A proline in one of the target's strands lay against two of the nanobody's side chains at once, on a surface rich in aromatic and aliphatic groups. The target was a bacterial zinc finger Ogr/Delta-type domain-containing protein. All structures and changes in binding described here came from computation, not experiment.

Target sequence: MLEEQTICSDDVTICPHCNQRMKKWRVPDFSTWSADYFYVCFNDSCPYFVKGWEHMEKTMQQHTSYRHHYDPSRGVCGPLPVYSKTALRGDIIEE

Starting nanobody (VHH): QVQLVESGGGSVQAGGSLRLSCAASGYTSRIDAYGWFRQAPGKEREGVAALYALFGLPYYADSVKGRFTVSLDNAKNTVYLQMNSLKPEDTALYYCAARDRYVPLELKPEYYDYWGQGTQVTVSA

Backbone model:
Amino acid sequence: MLEEQTICSDDVTICPHCNQRMKKWRVPDFSTWSADYFYVCFNDSCPYFVKGWEHMEKTMQQHTSYRHHYDPSRGVCGPLPVYSKTALRGDIIEE
Amino acid sequence: QVQLVESGGGSVQAGGSLRLSCAASGYTSRIDAYGWFRQAPGKEREGVAALYALFGLPYYADSVKGRFTVSLDNAKNTVYLQMNSLKPEDTALYYCAARDRYVPLELKPEYYDYWGQGTQVTVSA
């Protein structure tokens, strides 16, 4: 049975897993993706992020996790892979 | 709407190296992950390596860790599998696969929507 596809929340800037407001995050210029930024959940207590460590260890034998994100250019949500709690934080756009 | 074409297969002796290529074309901007799978005669198709397309972050089956390297050239939309220290048990038909699922990465064939025709790798003792 396939995992359910990730569904965006009704307010796409709110993480559906922890109900916290997400932060804007600058997408690297070297990507083939056209988005300038994503919204990313940086809540270290988010159940998606917390359970992701165990999920990746069990299914892929990798010491990684993922954070929920929304890509406004494509209208899709899904996991954004991370190797640590501090990964990706350097490109958060503070407003 | 995505086409995948593998190349680079062949025969080598144990201990040798091969590099497989997978050229992706079509609506590739929606692909979130690529994978390499293999199938030996009489066995089920198994995941070898995969990566998230956005950053090229790789994941490997335990049987190939340290020997195989998966990578993505975003400019060419081409996925590579560098296979070193090849063993006879690596003999199989190797498939490139892609998905637009936006879920945590998995090495299971049912999670991939687009498939190449495969390229044969044969490793002799």
């Amino acid at each position: 049975m396939l995992e359910e596809q990730t569904i965006c929340s009704d307010d796409v800037t709110i993480c559906p897993h922890c109900n916290q407001r997400m932060k804007k995050w600058r997408v690297p210029d070297f990507s083939t993706w056209s988005a300038d930024y994503f919204y990313v959940c940086f809540n270290d207590s988010c159940p998606y992020f917390v359970k992701g460590w165990e999920h990746m260890e069990k299914t892929m034998q990798q010491h990684t996790s993922y954070r929920h994100h929304y890509d406004p250019s494509r209208g899709v949500c899904g996991p954004l892979p991370v190797y640590s709690k501090t990964a990706l934080r350097g490109d958060i756009i503070e407003e | 709407q995505v086409q995948l074409v593998e190349s680079g297969g062949g025969s080598v002796q144990a201990g040798g190296s091969l590099r497989l290529s997978c050229a992706a074309s079509g609506y590739t901007s929606r692909i979130d992950a690529y994978g390499w799978f293999r199938q030996a005669p009489g066995k089920e198709r198994e995941g070898v390596a995969a990566l998230y397309a956005l950053f090229g972050l790789p994941y490997y089956a335990d049987s190939v860790k340290g020997r195989f390297t998966v990578s993505l050239d975003n400019a060419k939309n081409t996925v590579y599998l560098q296979m070193n220290s090849l063993k006879p048990e690596d003999t199989a038909l190797y498939y490139c696969a892609a998905r637009d699922r936006y879920v945590p990465l998995e090495l299971k064939p049912e999670y991939y929507d687009y498939w190449g025709q495969g390229t044969q790798v044969t490793v002799s003792a």

Residues are numbered sequentially along each chain, not by an antibody scheme. That proline was the target's Pro81, met by the binder's CDR2, while CDR3 reached toward the target's N-terminus. Each mutant was built on and compared with the working design, the best found up to that point. All substitutions are in the binder.

## Mutant 1: Y52L/E110W

Tyr52 in CDR2 rested on the target's Pro81, and Glu110 in CDR3 on its Leu2. Relative to the starting design, Y52L/E110W was likely very detrimental to binding. No reliable pose emerged. Aromatic rings stack well on proline, so losing one may have hurt, but so may the bulky new tryptophan.

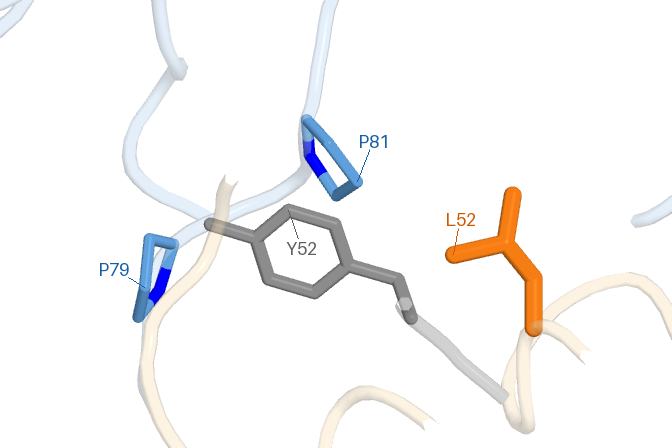
Y52L near the target's Pro79 and Pro81, with the old side chain gray, the new one orange and target residues blue. These views use one predicted model apiece and draw its polar contacts as dashes; only those that persist from model to model count as bonds in the text.

## Mutant 2: Y52W/R101L

Tyr52 lay on the target's Pro81, while Arg101 in CDR3 only grazed its Leu2 and Gln5. The mutant's engagement with the target likely remained steady, and the starting design was kept. Trp52 covered both Pro79 and Pro81 of the target, and Leu101 stayed peripheral. A larger ring appeared acceptable at position 52.

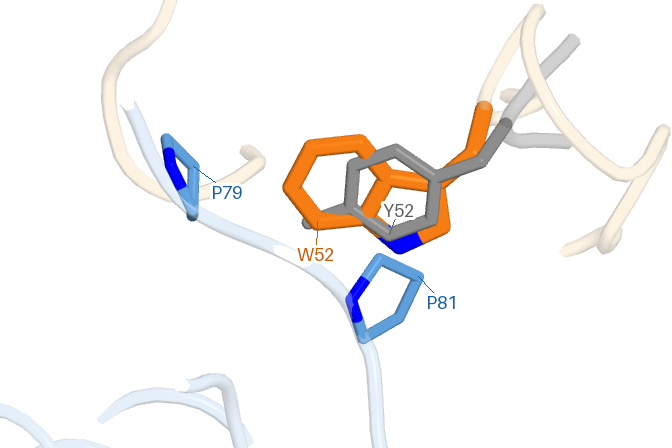
Y52W beside the target's Pro79 and Pro81.

## Mutant 3: P104K

Pro104 in CDR3 nestled against the target's His55, Tyr66 and Pro79. When modelled, P104K appeared to impair binding severely. The complex could not be placed with confidence. A long, charged lysine probably suited these rings poorly, and the loop also lost proline's rigidity.

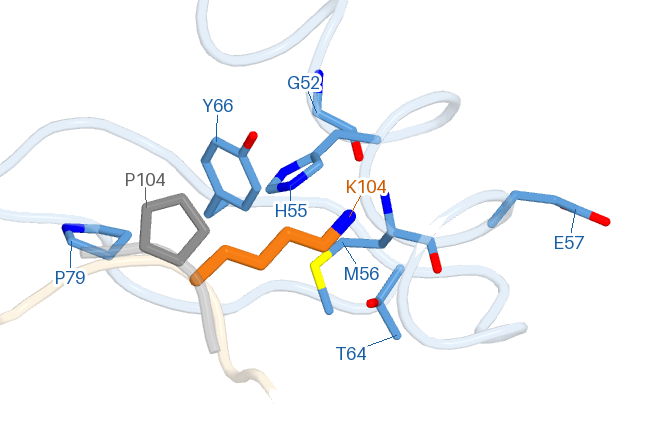
P104K laid onto the earlier pose, near the target's His55, Tyr66 and Pro79.

## Mutant 4: F55Y/L57F

In CDR2, Phe55 touched the target's Trp25, Pro28, Phe30 and Leu80, and Leu57 its Pro81 and Tyr83. The predicted outcome was a gain of affinity, and this mutant became the working design.

Tyr55 packed on the target's Trp25, Pro81 and Leu88 and hydrogen-bonded to the Pro81 backbone. Phe57 spread across the target's Thr64, Pro81, Val82 and Tyr83, and the binder's Tyr52 picked up Leu80. The added bond and broader packing plausibly outweighed lost CDR3 contacts with the target's Met60 and Leu2, though neither substitution was tested alone.

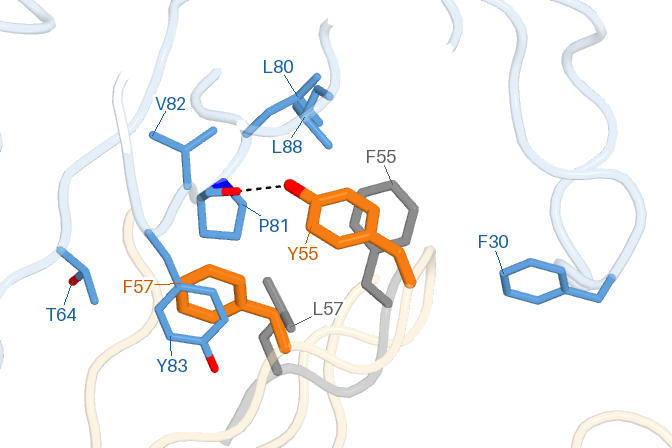
F55Y/L57F among the target's Thr64, Pro81, Val82, Tyr83 and Leu88.

## Mutant 5: S29L/L54Y

Ser29 in CDR1 skimmed the target's Thr32, Trp33 and Ser34, and Leu54 in CDR2 sat among its Trp25, Pro28, Trp33 and Phe38. With S29L/L54Y, the binder was expected to grip about as tightly as the working design, which stayed in place. The pose shifted: Tyr54 lay on the target's His69 and hydrogen-bonded to its Pro79 backbone, while Leu29 hardly reached the target. One set of contacts seemed to have been traded for another of similar worth.

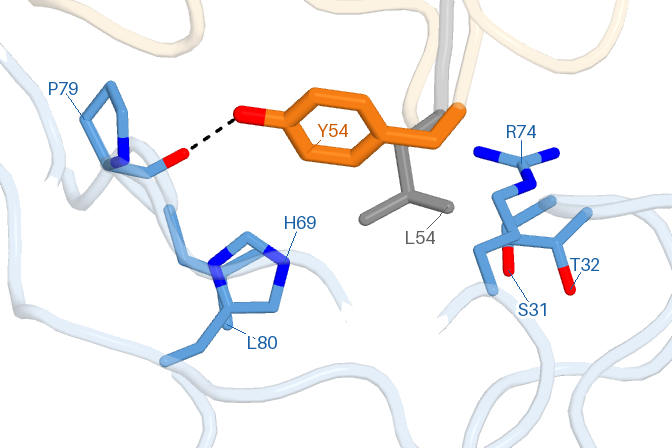
L54Y near the target's His69 and Pro79, with the old binder laid onto the new pose.

## Mutant 6: D32L/Y52I/D100W

Asp32 in CDR1 brushed the target's Trp33, Tyr52 packed on its Trp33, Leu80 and Pro81, and Asp100 in CDR3 made a backbone hydrogen bond with its Arg74. Of the two designs, the working one was predicted to be by far the better binder. The mutant had no dependable pose. Position 52 had again lost its ring, although removing two acidic side chains may also have mattered.

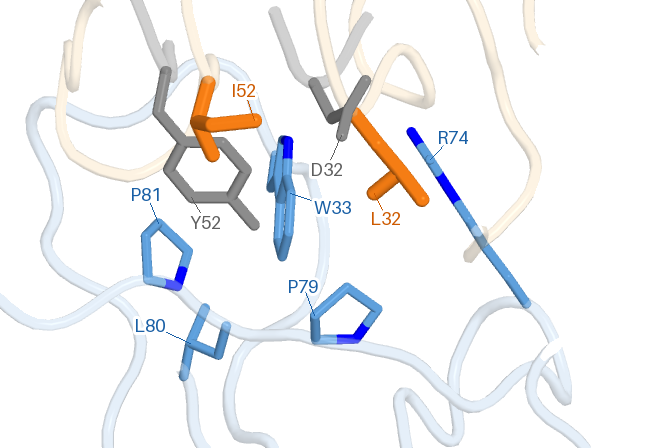
Y52I and D32L near the target's Trp33, Arg74, Leu80 and Pro81.

## Mutant 7: Y52L/Y102M

Tyr52 lay on the target's Trp33, Leu80 and Pro81. Tyr102 in CDR3 contacted its Trp33, His69, Asp71, Arg74 and Val76 through Gly78, hydrogen-bonding to Asp71. Y52L/Y102M was likely highly damaging to binding, and no convincing complex was found. The result fitted a need for an aromatic at 52, leaving the effect of Met102 unresolved.

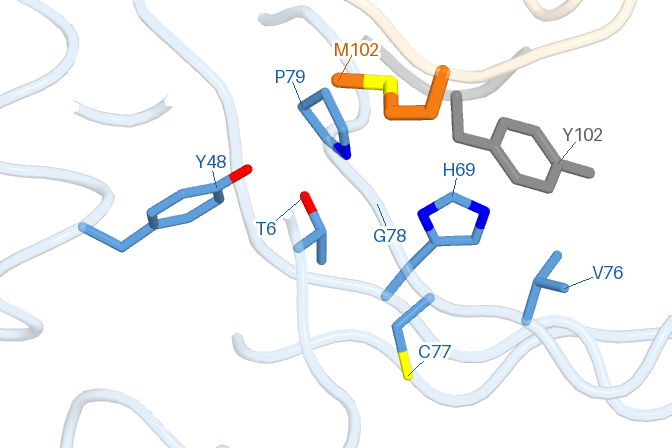
Y102M laid onto the earlier pose, near the target's His69, Val76, Cys77 and Gly78.

## Mutant 8: V103H

Val103 in CDR3 made only glancing contact with the target's Pro79. With V103H, engagement likely intensified, and the substitution was carried forward. His103 lightly touched the target's Glu4 and Pro79, while the binder's Tyr102 lost Cys77. A polar ring might suit the acidic N-terminus nearby, but the contacts did not explain the gain.

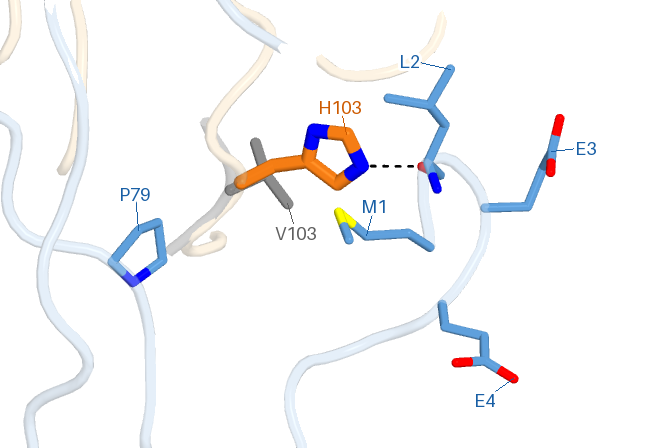
V103H near the target's Glu3, Glu4 and Pro79.

## Mutant 9: Y34F/Y102L/P104K

Tyr34 in CDR1 had no lasting target contact. Tyr102 lay along the target's Trp33, His69, Arg74, Val76 and Gly78 and bonded to Asp71, and Pro104 met its Tyr66 and Pro79. In the model, this combination appeared to weaken binding greatly, leaving the pose uncertain. P104K had done as much alone, so little could be inferred about its companions.

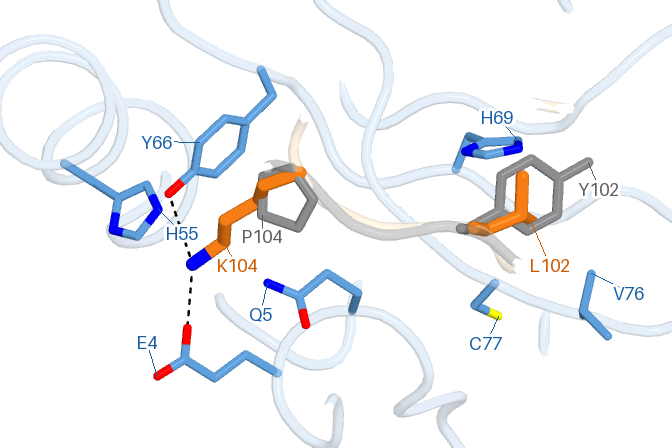
Y102L and P104K near the target's His55, Tyr66, His69 and Val76.

## Mutant 10: P104K/L105D

Pro104 rested on the target's Tyr66 and Pro79, and its CDR3 neighbour Leu105 made no consistent contact. The predicted outcome was a large loss of affinity, with no trustworthy pose. An adjacent negative charge evidently did not rescue the lysine.

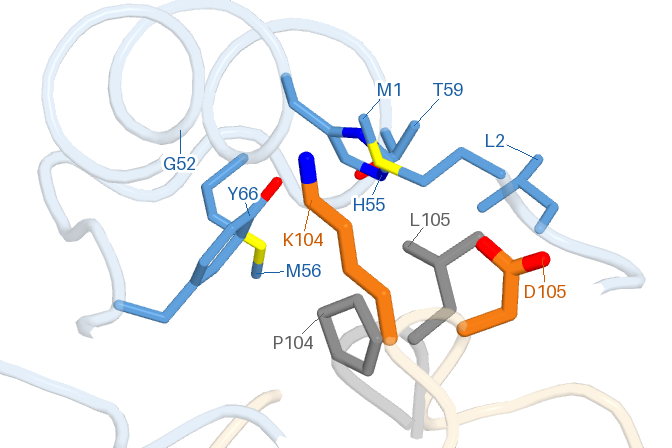
P104K/L105D laid onto the earlier pose, near the target's His55, Met56 and Tyr66.

## Mutant 11: Y102L/L105D

Tyr102 held its broad patch around the target's His69 and Asp71, while Leu105 had no regular partner. Once Y102L/L105D was made, the binder was expected to grip far more loosely than the working design. No pose was well supported. Lost tyrosine contacts, a new charge near a nonpolar surface, or both could have been responsible.

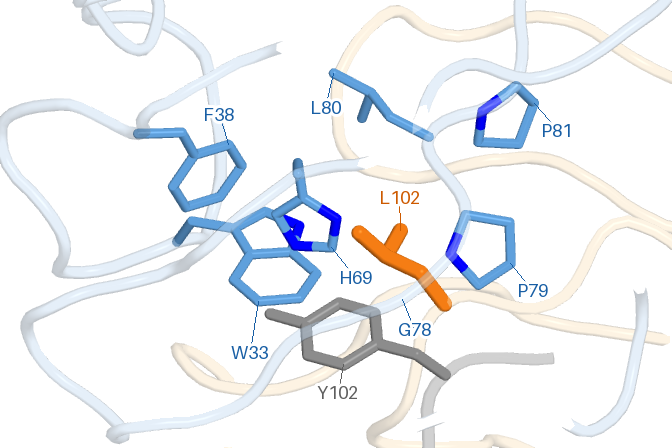
Y102L near the target's Trp33, His69, Gly78 and Pro79.

## Mutant 12: Y52L/Y102T

Both tyrosines touched the target's Trp33, with Tyr52 also covering its Leu80 and Pro81 and Tyr102 bonding to its Asp71. Between mutant and working design, the prediction strongly preferred the working design. The mutant found no settled pose, like every earlier one with an aliphatic residue at 52, so Thr102 could not be judged separately.

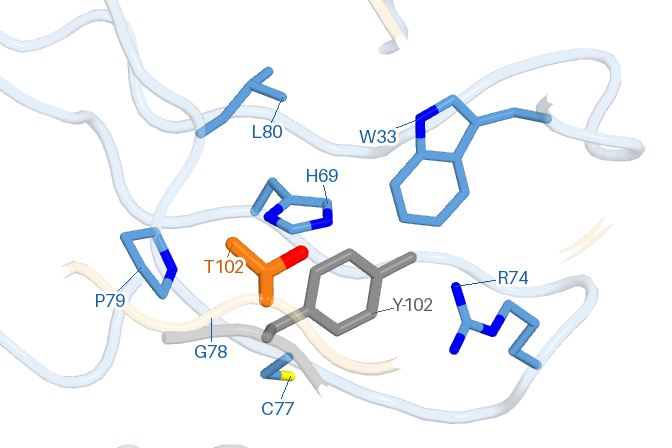
Y102T near the target's Trp33, His69 and Arg74.

## Mutant 13: P58M/Y111A

The backbone of Pro58 in CDR2 hydrogen-bonded to the target's Gln62, and Tyr111 in CDR3 no longer touched the target steadily. P58M/Y111A was likely very harmful to binding, and its placement was unreliable. The side-chain contacts offered no explanation, though either residue may have helped shape its loop.

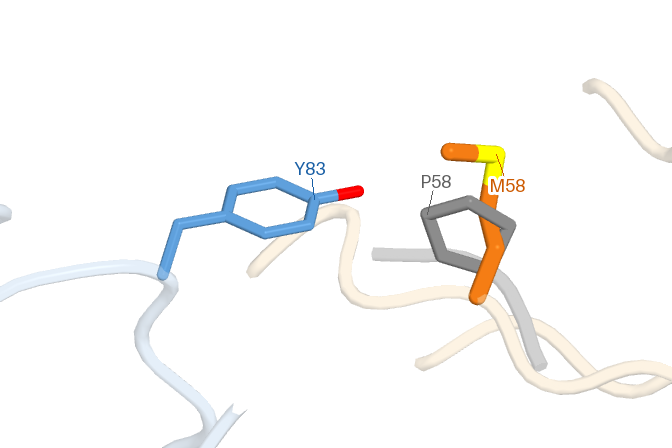
P58M laid onto the earlier pose, near the target's Tyr83.

## Mutant 14: T28D/S29D/H103Y

In CDR1, Thr28 grazed the target's Thr32, and Ser29 its Thr32 and Trp33. His103 brushed its Glu4 and Pro79. The mutant's engagement likely faded sharply. Tyr103 kept the same light contacts, and the aspartates made almost none. Elsewhere, the binder's Pro58 lost its bond to the target's Gln62, and framework Lys65 lost its bonds to the Met60 and Gln61 backbone. Adding negative charge against an acidic target may have disturbed the fit, but no single cause was isolated.

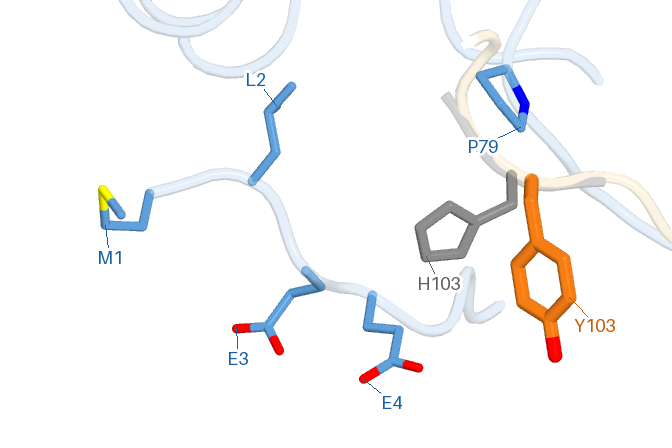
H103Y near the target's Glu3, Glu4 and Pro79.

## Mutant 15: Y34F/Y59F/R99A

Tyr59 in CDR2 lay against the target's Met56, Met60 and Gln62, whereas Tyr34 and the CDR3 residue Arg99 had no persistent contacts. The modelled triple substitution appeared to enhance binding, and it became the working design.

Phe59 packed on the target's Met56 and Pro81, a nonpolar setting that plausibly suited a ring without a hydroxyl. The binder's Arg30 gained the target's Trp33 and a salt bridge to Asp71. In CDR3, Leu105 reached the target's Tyr66 as Pro104 left Tyr66 and Pro79. Phe34 and Ala99 stayed off the target but may have contributed by repositioning the loops.

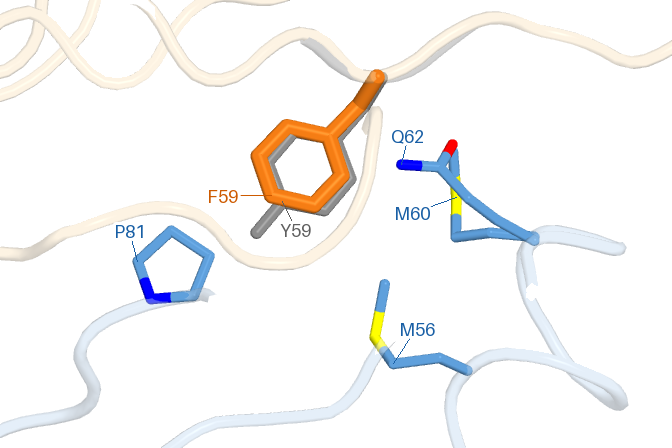
Y59F among the target's Met56, Met60, Gln62 and Pro81.

## Mutant 16: Y102L/P104K/L105D

Tyr102 now packed only on the target's Thr6, Pro104 had no steady partner, and Leu105 lay on the target's Met56, Tyr66 and Pro79. A large loss of affinity was predicted, and no credible pose appeared. Aspartate was a poor chemical match for that nonpolar patch, and Lys104 may have disrupted the loop even from outside the interface.

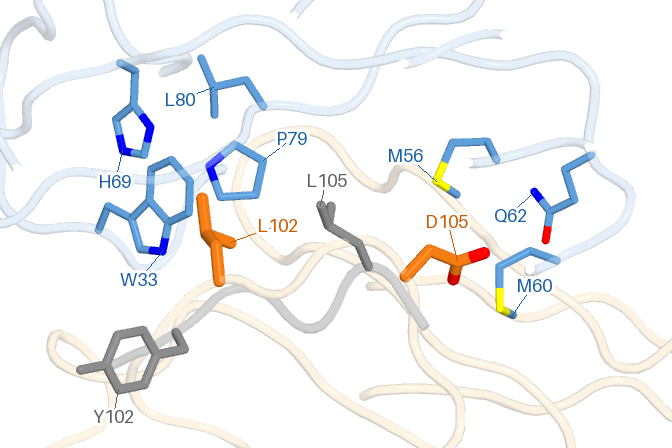
L105D and Y102L near the target's Trp33, Met56, Met60 and Pro79.

## Mutant 17: L54S

Leu54 filled a hydrophobic cluster formed by the target's Trp25, Val27, Pro28, Phe30, Trp33 and Phe38. With L54S, the binder was expected to hold on much more loosely. Ser54 retained only Trp33 and made a backbone hydrogen bond with the target's Ser31. The binder's Arg30 lost its salt bridge, and Tyr55 lost the target's Trp25. Serine was probably too small and polar to replace the packing, whereas the larger tyrosine had found alternative contacts.

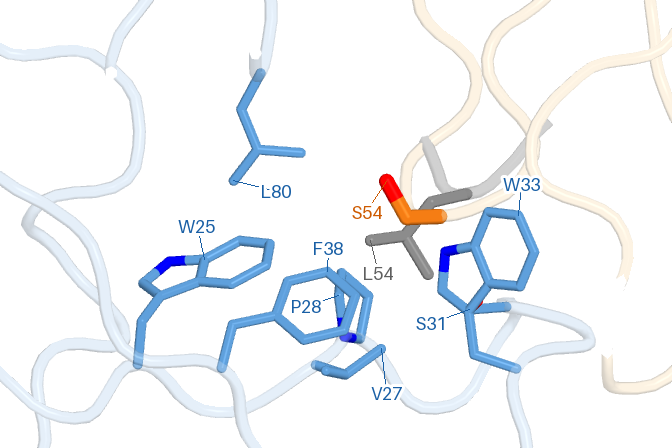
L54S facing the target's Trp25, Pro28, Ser31, Trp33 and Phe38.

## Mutant 18: F57N

Phe57 spanned the target's Thr64, Pro81, Val82 and Tyr83. Of the two designs, the predicted better binder was the working one, by a wide margin. The mutant yielded no secure pose. Leucine and phenylalanine had both packed here, suggesting that a short polar amide could not supply the necessary nonpolar surface.

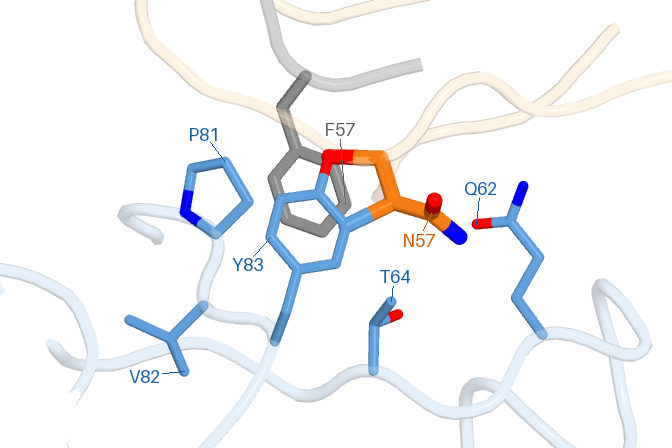
F57N near the target's Thr64, Pro81, Val82 and Tyr83.

## Mutant 19: Y102L/E106P

Tyr102 touched the target's Thr6, while Glu106 in CDR3 hydrogen-bonded to its His55 and packed on Thr59. Relative to the working design, Y102L/E106P was likely beneficial for binding, and it was kept.

Leu102 settled on the target's Pro79 and Pro81, and Pro106 on its Met60. The binder's Phe59 gained the target's Met60 and Tyr66, and Asp32 gained Trp33, although Leu105 left Tyr66 and Pro79. Added nonpolar packing and a stiffer loop may have acted together. Every earlier mutant with Y102L had also carried P104K or L105D, so those losses had never shown that leucine itself was unsuitable.

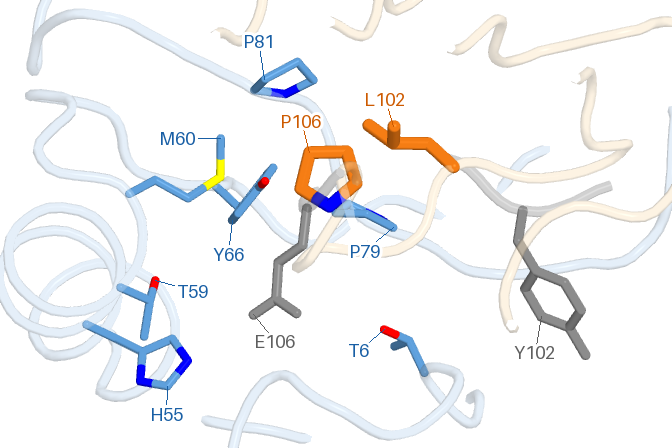
Y102L/E106P near the target's His55, Met60, Pro79 and Pro81.

## What the target wanted

Mutant 19 was the best design overall, with a confidently modelled interface and predicted binding far better than at the start. It carried Y34F/F55Y/L57F/Y59F/R99A/Y102L/V103H/E106P.

Final sequence: QVQLVESGGGSVQAGGSLRLSCAASGYTSRIDAFGWFRQAPGKEREGVAALYALYGFPFYADSVKGRFTVSLDNAKNTVYLQMNSLKPEDTALYYCAAADRLHPLPLKPEYYDYWGQGTQVTVSA

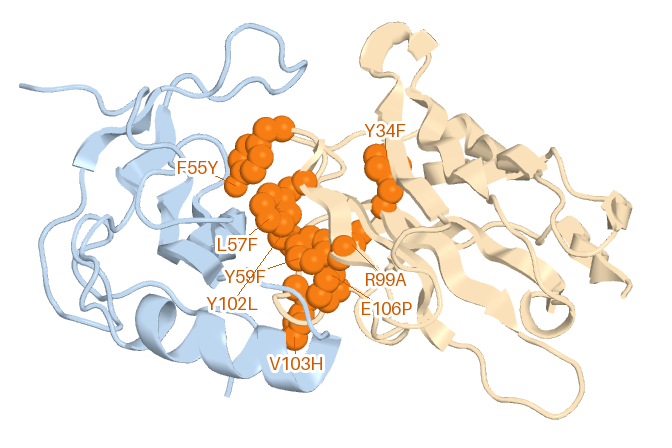
The whole final complex, with the target pale blue, the binder pale orange and side chains that differ from the start as orange spheres.

The predictions favored surrounding the target's Pro81 with the binder's Tyr52, Tyr55, Phe57, Phe59 and Leu102. They favored an aromatic at 52, a tyrosine at 55 able to bond to the target's backbone, and large nonpolar side chains at 57 and at 54, the latter facing the target's Trp25, Trp33 and Phe38.

In CDR3 they favored histidine at 103, proline at 104 against the target's Tyr66 and Pro79, and leucine at 102 paired with proline at 106. Polar contacts completed the modelled interface: the binder's Arg30 and Asp32 formed salt bridges with the target's Asp71 and Arg74, respectively, and its Pro58, Tyr60 and Lys65 hydrogen-bonded to the target's Met60 to Gln62 segment.

The clearest things to avoid were serine at 54, asparagine at 57 and lysine at 104, each predicted to be very costly alone. Aliphatic residues at 52, aspartate at 28, 29 or 105, and P58M/Y111A were also disfavored, though only ever in combinations.